Mutating an antibody Fv against a PadR family regulator

The target is a PadR family transcriptional regulator from Thermoprotei.

Target sequence: MSRAYRRLVRKLTVEVLWLYVAKVIADSGPMRAYDIRKAIEARFGFRPRAMTVYTVVYRMVREGLLQPVRVGDSTVYSLTELGRRELEAALEYLKRVVLGLSSGSGGPSP

Starting Fv, with VH and VL each numbered sequentially: VH: QVQLQQSGPGLVKPSGTLSLTCAVSGASLSDPAQWSWVRQSPGRGLEWIGGIFAGEVTVYSPSLKSRVTMSVDQPKNQFSLHLTSVTAADTAVYYCARFSDDDHYWGQGTLVTVSS VL: DIQLTQSPSSLSVSVGDRVTITCRASQAILDDLAWYQQKPGKAPKLLLYAVDKLQSGVPSRFSGSGSGTDFTLTISSLQPEDFATYYCQHLGPRTFFGGGTKVEIK

Co-folded model of the target and the binder:
């Protein structure tokens, strides 16, 4: 694969990691920050760096996309209503980008 | 290179407040890392006090949470520790540290003695 | 929270010996395990991160292995400068340290 293609993969995975965090929580329910890294690897086939995952999770809490919930001695993170809306909006935006890029002559574009 | 330089008084009276500052060079507090305070005493070994993630979010040790605050001065690239209501049990060498995925850096250490 | 139990707590050994130190976690962890060396009066020095990744400038006689709950630091042939205390560390959302293993001259 070309250098440009590898940059695309990086930009659409680790550089927008919040999408993958939101998606695994939306689909599997609340989980610890520690377990999110494992879930992303299992679902999407790439291994994000641990400190990057923790940092993204904590930023998402600060931005109101996740909320911490105490379970025993552990904290799990659940997706807020804002987080759910932002994930849906992001996925819809990505659909429009893909449709626009994959349209040939005579096809629709976003 | 990343360097962590500690400052603050090494002597604190009982019931007072322990205050230490860690000045960081060669890295930004915004980097994906845990910026931590750790203490070491003969009876307790290495004990994590708390950490600030990417200079934004702070997590404290449950055993110290009621007495500890940590803060960030982003313009100075510094982070600080405040431990209130100290007793002789808080006498230890205090370290600041940076823990990232593949780099760990420690300050020089500060012996803080709580004396009556 | 995770407890790390190191064994042994101390070791009397000779230069040239193979040294093995274990770290057991109270629950399974991923690859967020590091090993440190500490000499009296000094800050801990990172030897290995991510279980088995050697830090720059650390001699290749140091190696790490393990997964799940059981992790090992190995020194293949002990050198005079390796007499020190060794700690394992789990670097998660919170950080935990093992109790240490003092490696001393026989």
């Amino acid at each position: 694969m070309s250098r440009a293609y590898r940059r695309l993969v990086r930009k659409l995975t680790v550089e927008v990691l919040w999408l993958y965090v939101a998606k695994v929580i939306a689909d599997s329910g609340p989980m610890r920050a520690y377990d999110i890294r494992k879930a992303i690897e299992a679902r999407f086939g790439f291994r994000p760096r641990a400190m990057t995952v923790y940092t993204v999770v904590y930023r998402m809490v600060r931005e109101g996309l996740l909320q911490p919930v105490r379970v025993g001695d552990s904290t799990v993170y659940s997706l807020t209503e804002l987080g759910r809306r932002e994930l849906e909006a992001a996925l819809e935006y990505l659909k429009r980008v893909v449709l626009g890029l994959s349209s040939g002559s005579g096809g629709p574009s976003p | 290179q990343v360097q962590l330089q500690q400052s603050g008084p090494g002597l604190v009276k009982p019931s007072g407040t322990l205050s230490l500052t860690c000045a960081v060079s060669g890295a930004s507090l915004s980097d994906p890392a845990q910026w931590s305070w750790v203490r070491q005493s003969p009876g307790r070994g290495l004990e994590w006090i708390g950490g600030i993630f990417a200079g934004e979010v702070t997590v404290y040790s449950p055993s110290l949470k009621s007495r500890v605050t940590m803060s960030v001065d982003q313009p100075k690239n510094q982070f600080s520790l405040h431990l209130t209501s100290v007793t002789a049990a808080d006498t230890a060498v205090y370290y600041c540290a940076r823990f990232s995925d593949d780099d760990h850096y420690w300050g020089q250490g500060t012996l803080v003695t709580v004396s009556s | 929270d995770i407890q790390l139990t190191q064994s042994p707590s101390s070791l009397s050994v000779s230069v040239g010996d193979r040294v093995t130190i274990t770290c057991r976690a109270s629950q399974a962890i991923l690859d967020d395990l590091a090993w440190y060396q500490q000499k009296p009066g000094k800050a801990p020095k990172l030897l290995l991160y991510a279980v088995d990744k050697l830090q720059s400038g650390v001699p290749s006689r140091f190696s790490g292995s393990g997964s799940g709950t059981d992790f090992t630091l190995t020194i293949s042939s002990l050198q005079p400068e390796d007499f020190a205390t060794y700690y394992c560390q789990h670097l998660g959302p919170r950080t935990f340290f093992g109790g240490g293993t003092k490696v001393e001259i026989k």

All structures and outcomes here are computed by a predictive model rather than measured, and real binding may differ.

The first trial is VH D101L, in CDR-H3. The aspartate forms a salt bridge with target R49, lies against R49, A50 and M51, and hydrogen-bonds to the backbone of A50 and M51. For this binder, the mutation is predicted to hinder binding severely, and the starting design remains the running best. The model cannot place the variant reliably on the target. Leucine is close to aspartate in size but cannot accept hydrogen bonds, so the polar contacts are probably what matters.

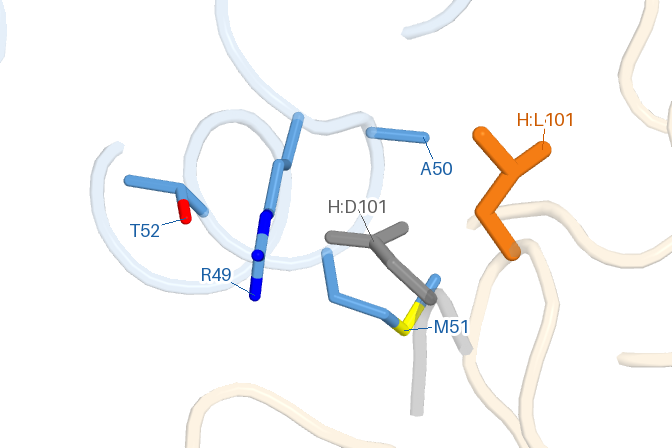
VH D101L beside target R49, A50, M51 and T52, with the old side chain in gray, the new one in orange and target residues in blue. In every panel, a dashed line is a polar contact in that particular model; the description keeps to bonds found in a majority of the models.

Next comes VL P93M, in CDR-L3, where proline rests on target Y34 and Y54. Under this mutation, predicted affinity goes up, and the variant becomes the running best. Methionine contacts target A33, Y54, V57, Y58 and Y77, and its backbone hydrogen-bonds to Y58. A long, flexible, nonpolar side chain seems to fill a hydrophobic pocket that proline only borders. Elsewhere, VL D1 and Q27 gain hydrogen bonds to the backbone of target D73, while VL L30 loses one to Y34.

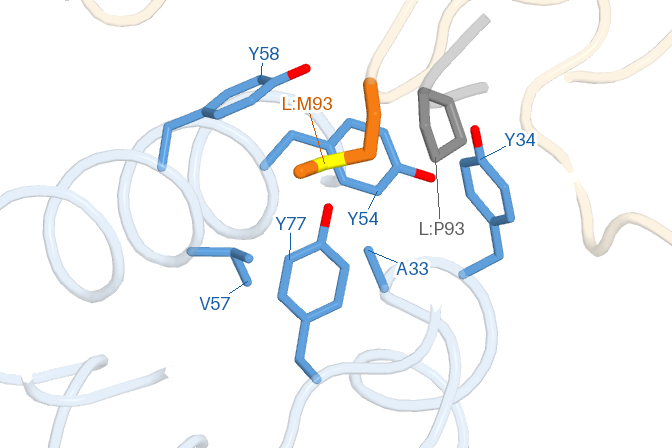
VL P93M with target A33, Y34, Y54, V57, Y58 and Y77.

With VL M93 carried forward, the next trial changes its neighbor through VL G92D. The glycine only grazes target Y34 and Y54. Following this mutation, the binder is predicted to bind much more weakly. Aspartate gains a hydrogen bond to target Y54, but VL Q27 loses its bonds to D73 and S74. The loop may need glycine's small size or backbone freedom, and a charge beside the aromatic rings may add to the cost.

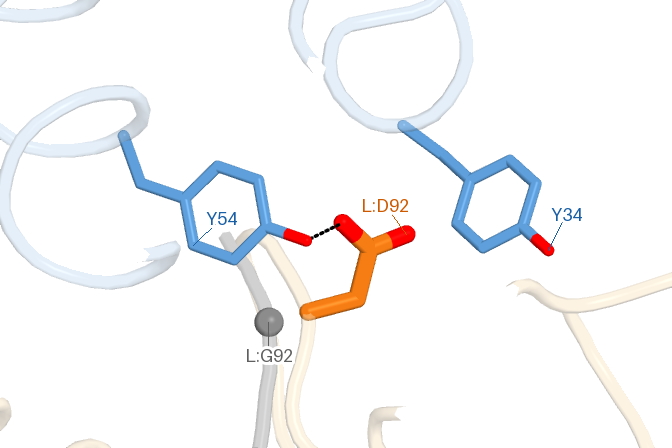
VL G92D with target Y34 and Y54.

VH F53I alters a CDR-H2 phenylalanine that lies against target M51, Y54 and Y58. This mutation in the binder is expected to lower affinity. Isoleucine keeps only the contact with Y58, and VL M93 slips away from target A33. Being hydrophobic is apparently not enough, since a short, branched side chain does not span the surface that the flat ring covers.

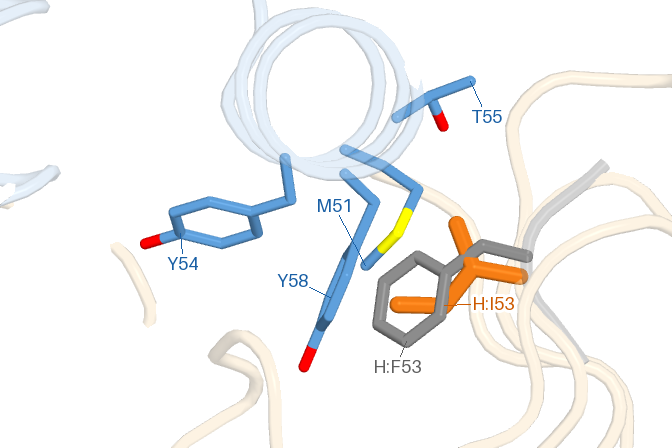
VH F53I with target M51, Y54, T55 and Y58.

VH F53W puts a larger ring in place of the same phenylalanine, against target M51, Y54 and Y58. With this variant, binding is expected to decrease sharply relative to the running best. Tryptophan keeps those partners and adds target T55, so its own contacts do not explain the result. The extra bulk may strain the fit.

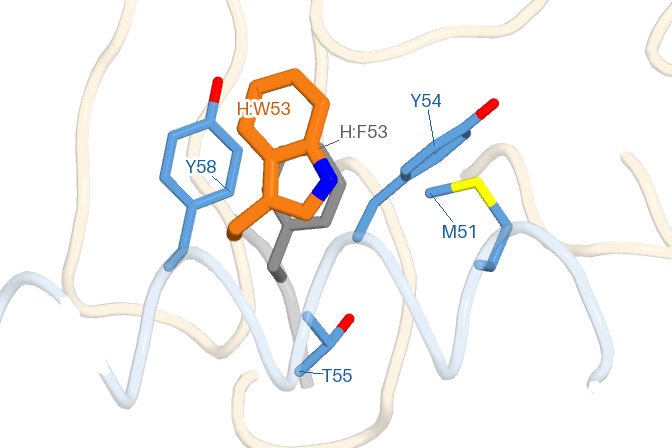
VH F53W with target M51, Y54, T55 and Y58.

VH F53Q offers a polar side chain where the ring meets target M51, Y54 and Y58. Of the two, the running best and this variant, the better predicted binder is the running best, by a wide margin. Glutamine hydrogen-bonds to target T55 and still touches Y58, but gives up M51 and Y54. The new bond appears to be poor compensation for the lost nonpolar packing.

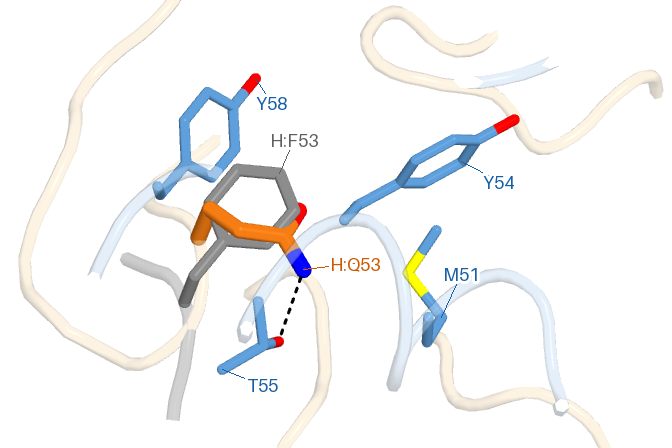
VH F53Q with target M51, Y54, T55 and Y58.

VH D101Y returns to CDR-H3. In the running best, the aspartate lies against target R49 and A50 and hydrogen-bonds to the backbone of A50 and M51. For this binder, the mutation is predicted to hinder binding greatly. As with leucine, no reliable bound arrangement emerges. Target A50 and M51 lie near the start of a helix, where exposed backbone NH groups commonly welcome a compact carboxylate, and neither replacement is likely to fill that role.

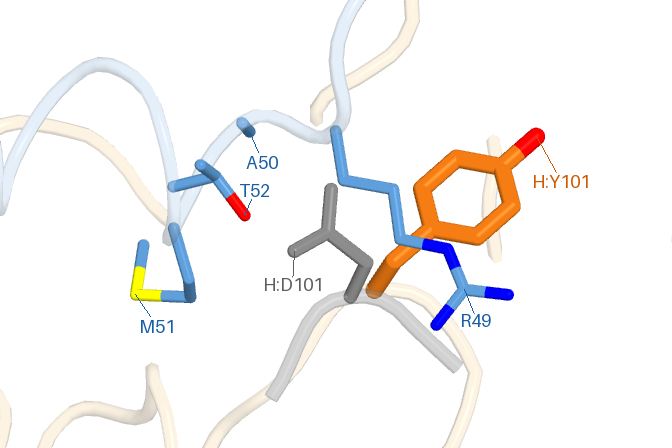
VH D101Y with target R49, A50, M51 and T52.

VL G92N places an uncharged amide where glycine skims target Y34 and Y54. Under this mutation, predicted affinity goes down, though less than with aspartate. Asparagine settles against both tyrosines, while VL Q27 loses its bond to the backbone of target D73. Both replacements add contacts and still fare worse, which suggests that the side chain itself is unwelcome and that charge aggravates the problem.

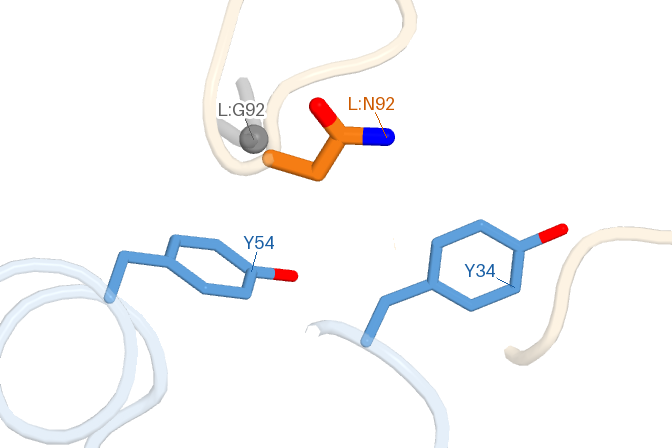
VL G92N with target Y34 and Y54.

VH A54G removes a CDR-H2 methyl group that has only glancing contact with target T55 and R59. Following this mutation, the binder is predicted to bind about as strongly as before, and the running best keeps its alanine. Glycine still brushes T55, although VH E56 no longer packs against target R62. The methyl group probably contributes little.

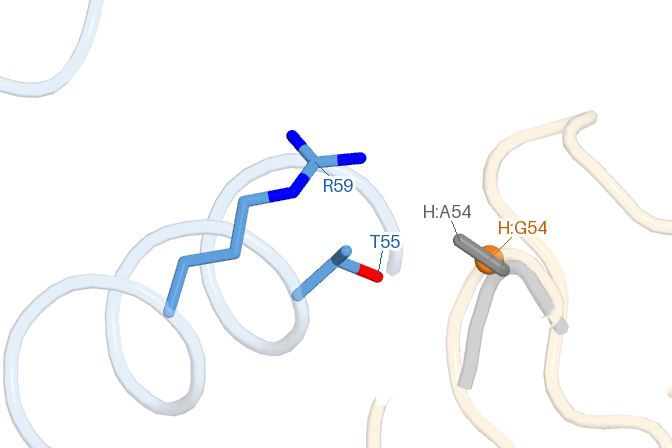
VH A54G with target T55 and R59.

VL R94W replaces a CDR-L3 arginine that just reaches target Y58. This mutation in the binder is expected to lower affinity. Tryptophan finds no lasting partner on the target, and the bond from VL Q27 to the backbone of target D73 is lost. That bond disappears in many unrelated variants, so it is a weak explanation. The bulky ring may instead disturb the loop that carries VL M93.

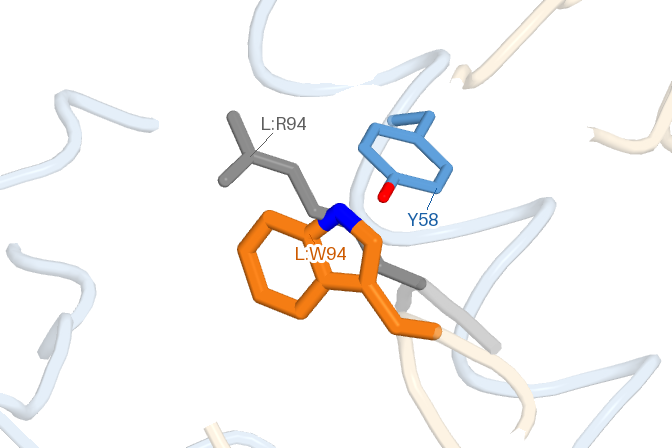
VL R94W with target Y58.

VH Q34N shortens a CDR-H1 glutamine in faint contact with target M51. With this variant, binding is expected to decrease relative to the running best. Asparagine touches M51 just as faintly, so the local contacts offer no explanation. Glutamine may help support the surrounding binder loops.

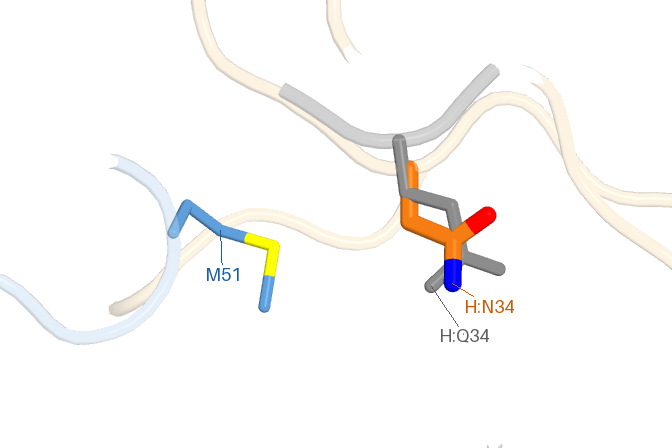
VH Q34N with target M51.

VH Q34R gives the same position, at the edge of target M51, a longer and positively charged side chain. Between the running best and this variant, the far better predicted binder is the running best. Arginine packs against M51, but VL D31 loses a salt bridge with target R47. With both a shorter and a longer residue faring worse, glutamine's size may suit the space, and positive charge is plausibly an added burden near an arginine-rich target surface.

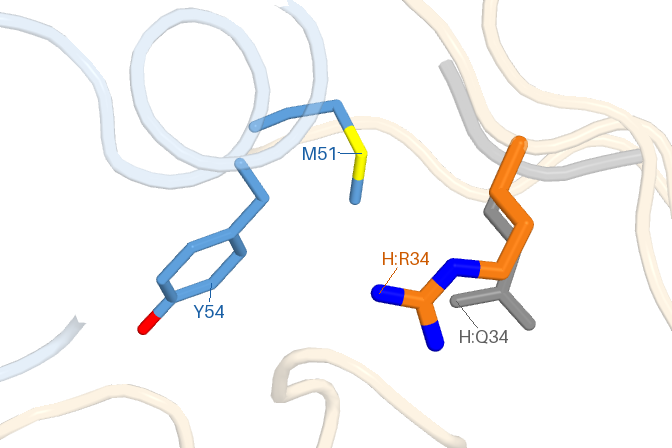
VH Q34R with target M51 and Y54.

VL L30Y changes a CDR-L1 leucine that leans on target K38. For this binder, the mutation is predicted to help binding, and the variant becomes the running best. Tyrosine lies against target R37 and K38 and hydrogen-bonds to E41. It likely suits this charged helix face because its ring can cover the hydrocarbon stems of arginine and lysine while its hydroxyl reaches an acidic group.

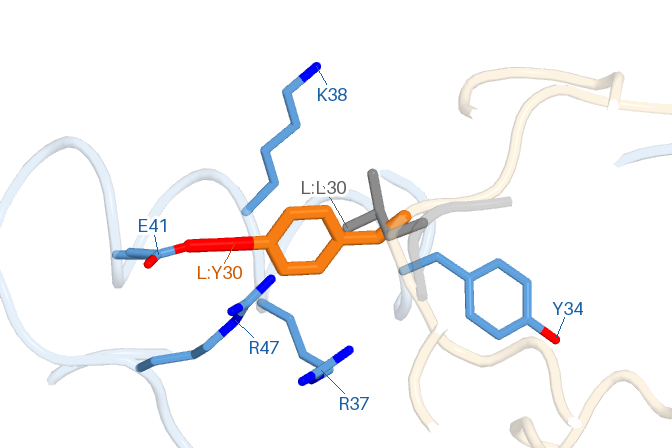
VL L30Y with target Y34, R37, K38, E41 and R47.

With VL Y30 and M93 in place, the next trial is VH V59A, which trims a CDR-H2 valine resting on target Y58. Under this mutation, predicted affinity holds roughly steady, and the running best retains valine. Alanine still reaches Y58, so the extra methyl groups seem dispensable. Elsewhere, VH F53 picks up target Y54, and VL Y30 trades target R37 and E41 for Y34.

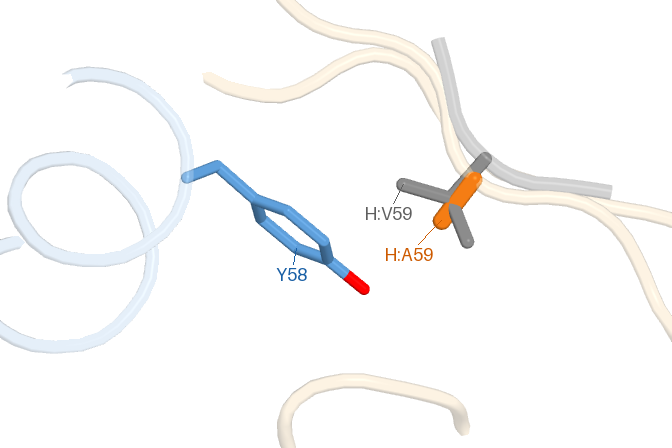
VH V59A with target Y58.

VH F53R replaces the phenylalanine, which in the running best contacts target M51, T55 and Y58. Following this mutation, the binder is predicted to bind far more weakly. Arginine only skims that patch, and the loop's other contacts shift: VH E56 loses its salt bridge with target R59, and VH V57 leaves Y58. Taken with isoleucine, tryptophan and glutamine, this suggests that the site wants an uncharged ring of phenylalanine's size.

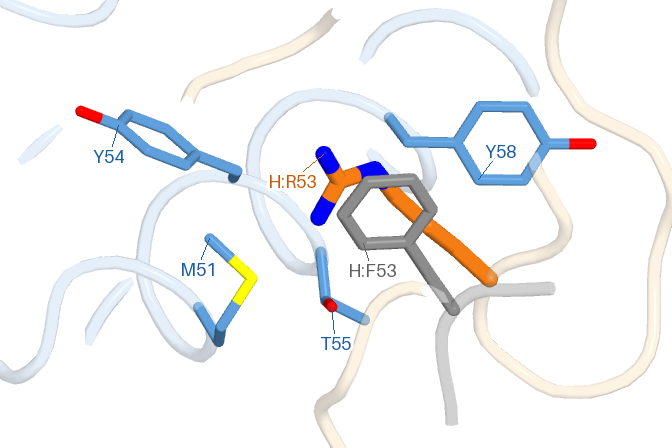
VH F53R with target M51, Y54, T55 and Y58.

VL D32Q changes a CDR-L1 aspartate that forms a salt bridge with target R37 and both touches and hydrogen-bonds to Y54. This mutation in the binder is expected to raise affinity, and the variant becomes the running best. Glutamine keeps the hydrogen bond to Y54, while VH D101 gains a salt bridge with R37. VH F53 regains target Y54, and VL Y30 moves from target R37 and E41 toward Y34. A neutral amide may ease the crowding of negative charge around R37, which also pairs with VL D31.

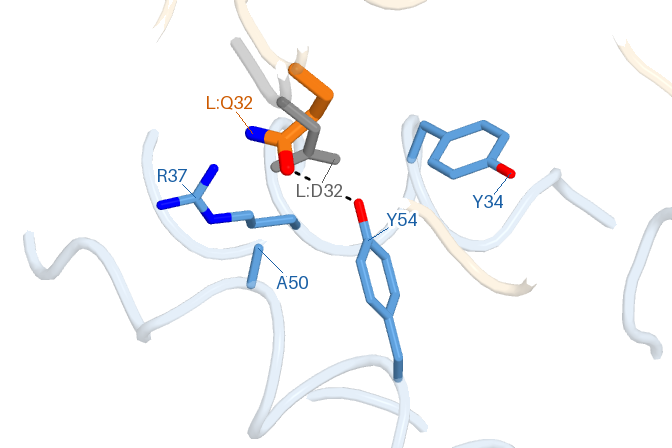
VL D32Q with target Y34, R37, A50 and Y54.

The best design overall combines VL L30Y, D32Q and P93M with an unchanged VH. It is predicted to bind far better than the starting design, and its interface is modelled with confidence.

Final sequence: VH: QVQLQQSGPGLVKPSGTLSLTCAVSGASLSDPAQWSWVRQSPGRGLEWIGGIFAGEVTVYSPSLKSRVTMSVDQPKNQFSLHLTSVTAADTAVYYCARFSDDDHYWGQGTLVTVSS VL: DIQLTQSPSSLSVSVGDRVTITCRASQAIYDQLAWYQQKPGKAPKLLLYAVDKLQSGVPSRFSGSGSGTDFTLTISSLQPEDFATYYCQHLGMRTFFGGGTKVEIK

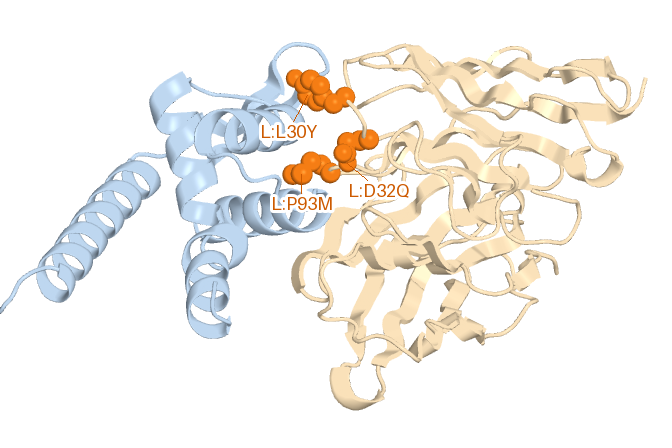
The whole final complex, with the target in pale blue, the binder in pale orange and the side chains that differ from the start as orange spheres.

For this target, the predictions favor closely fitted nonpolar packing with well-placed polar groups around it. Methionine at VL 93 reaches among target A33, Y34, Y54, V57, Y58 and Y77, and phenylalanine at VH 53 covers target M51, Y54, T55 and Y58. Aspartate at VH 101 meets the backbone of target A50 and M51. Tyrosine is preferred to leucine at VL 30, where it ends up against target Y34, D35 and K38, with a hydrogen bond to D35.

Acidic residues at VH 56, VH 102 and VL 31 pair with target arginines, although no trial tests them directly. More negative charge is not always favored, since neutral glutamine does better than aspartate at VL 32. VH 54 and VH 59 tolerate smaller residues without gain.

The predictions argue against replacing the carboxylate at VH 101, changing the size or polarity of the ring at VH 53, adding a side chain at VL 92, placing tryptophan at VL 94, and exchanging glutamine at VH 34 for a shorter or positively charged residue. Several of these mutations add contacts yet lower predicted affinity, so a new contact is best judged by what it does to the rest of the interface.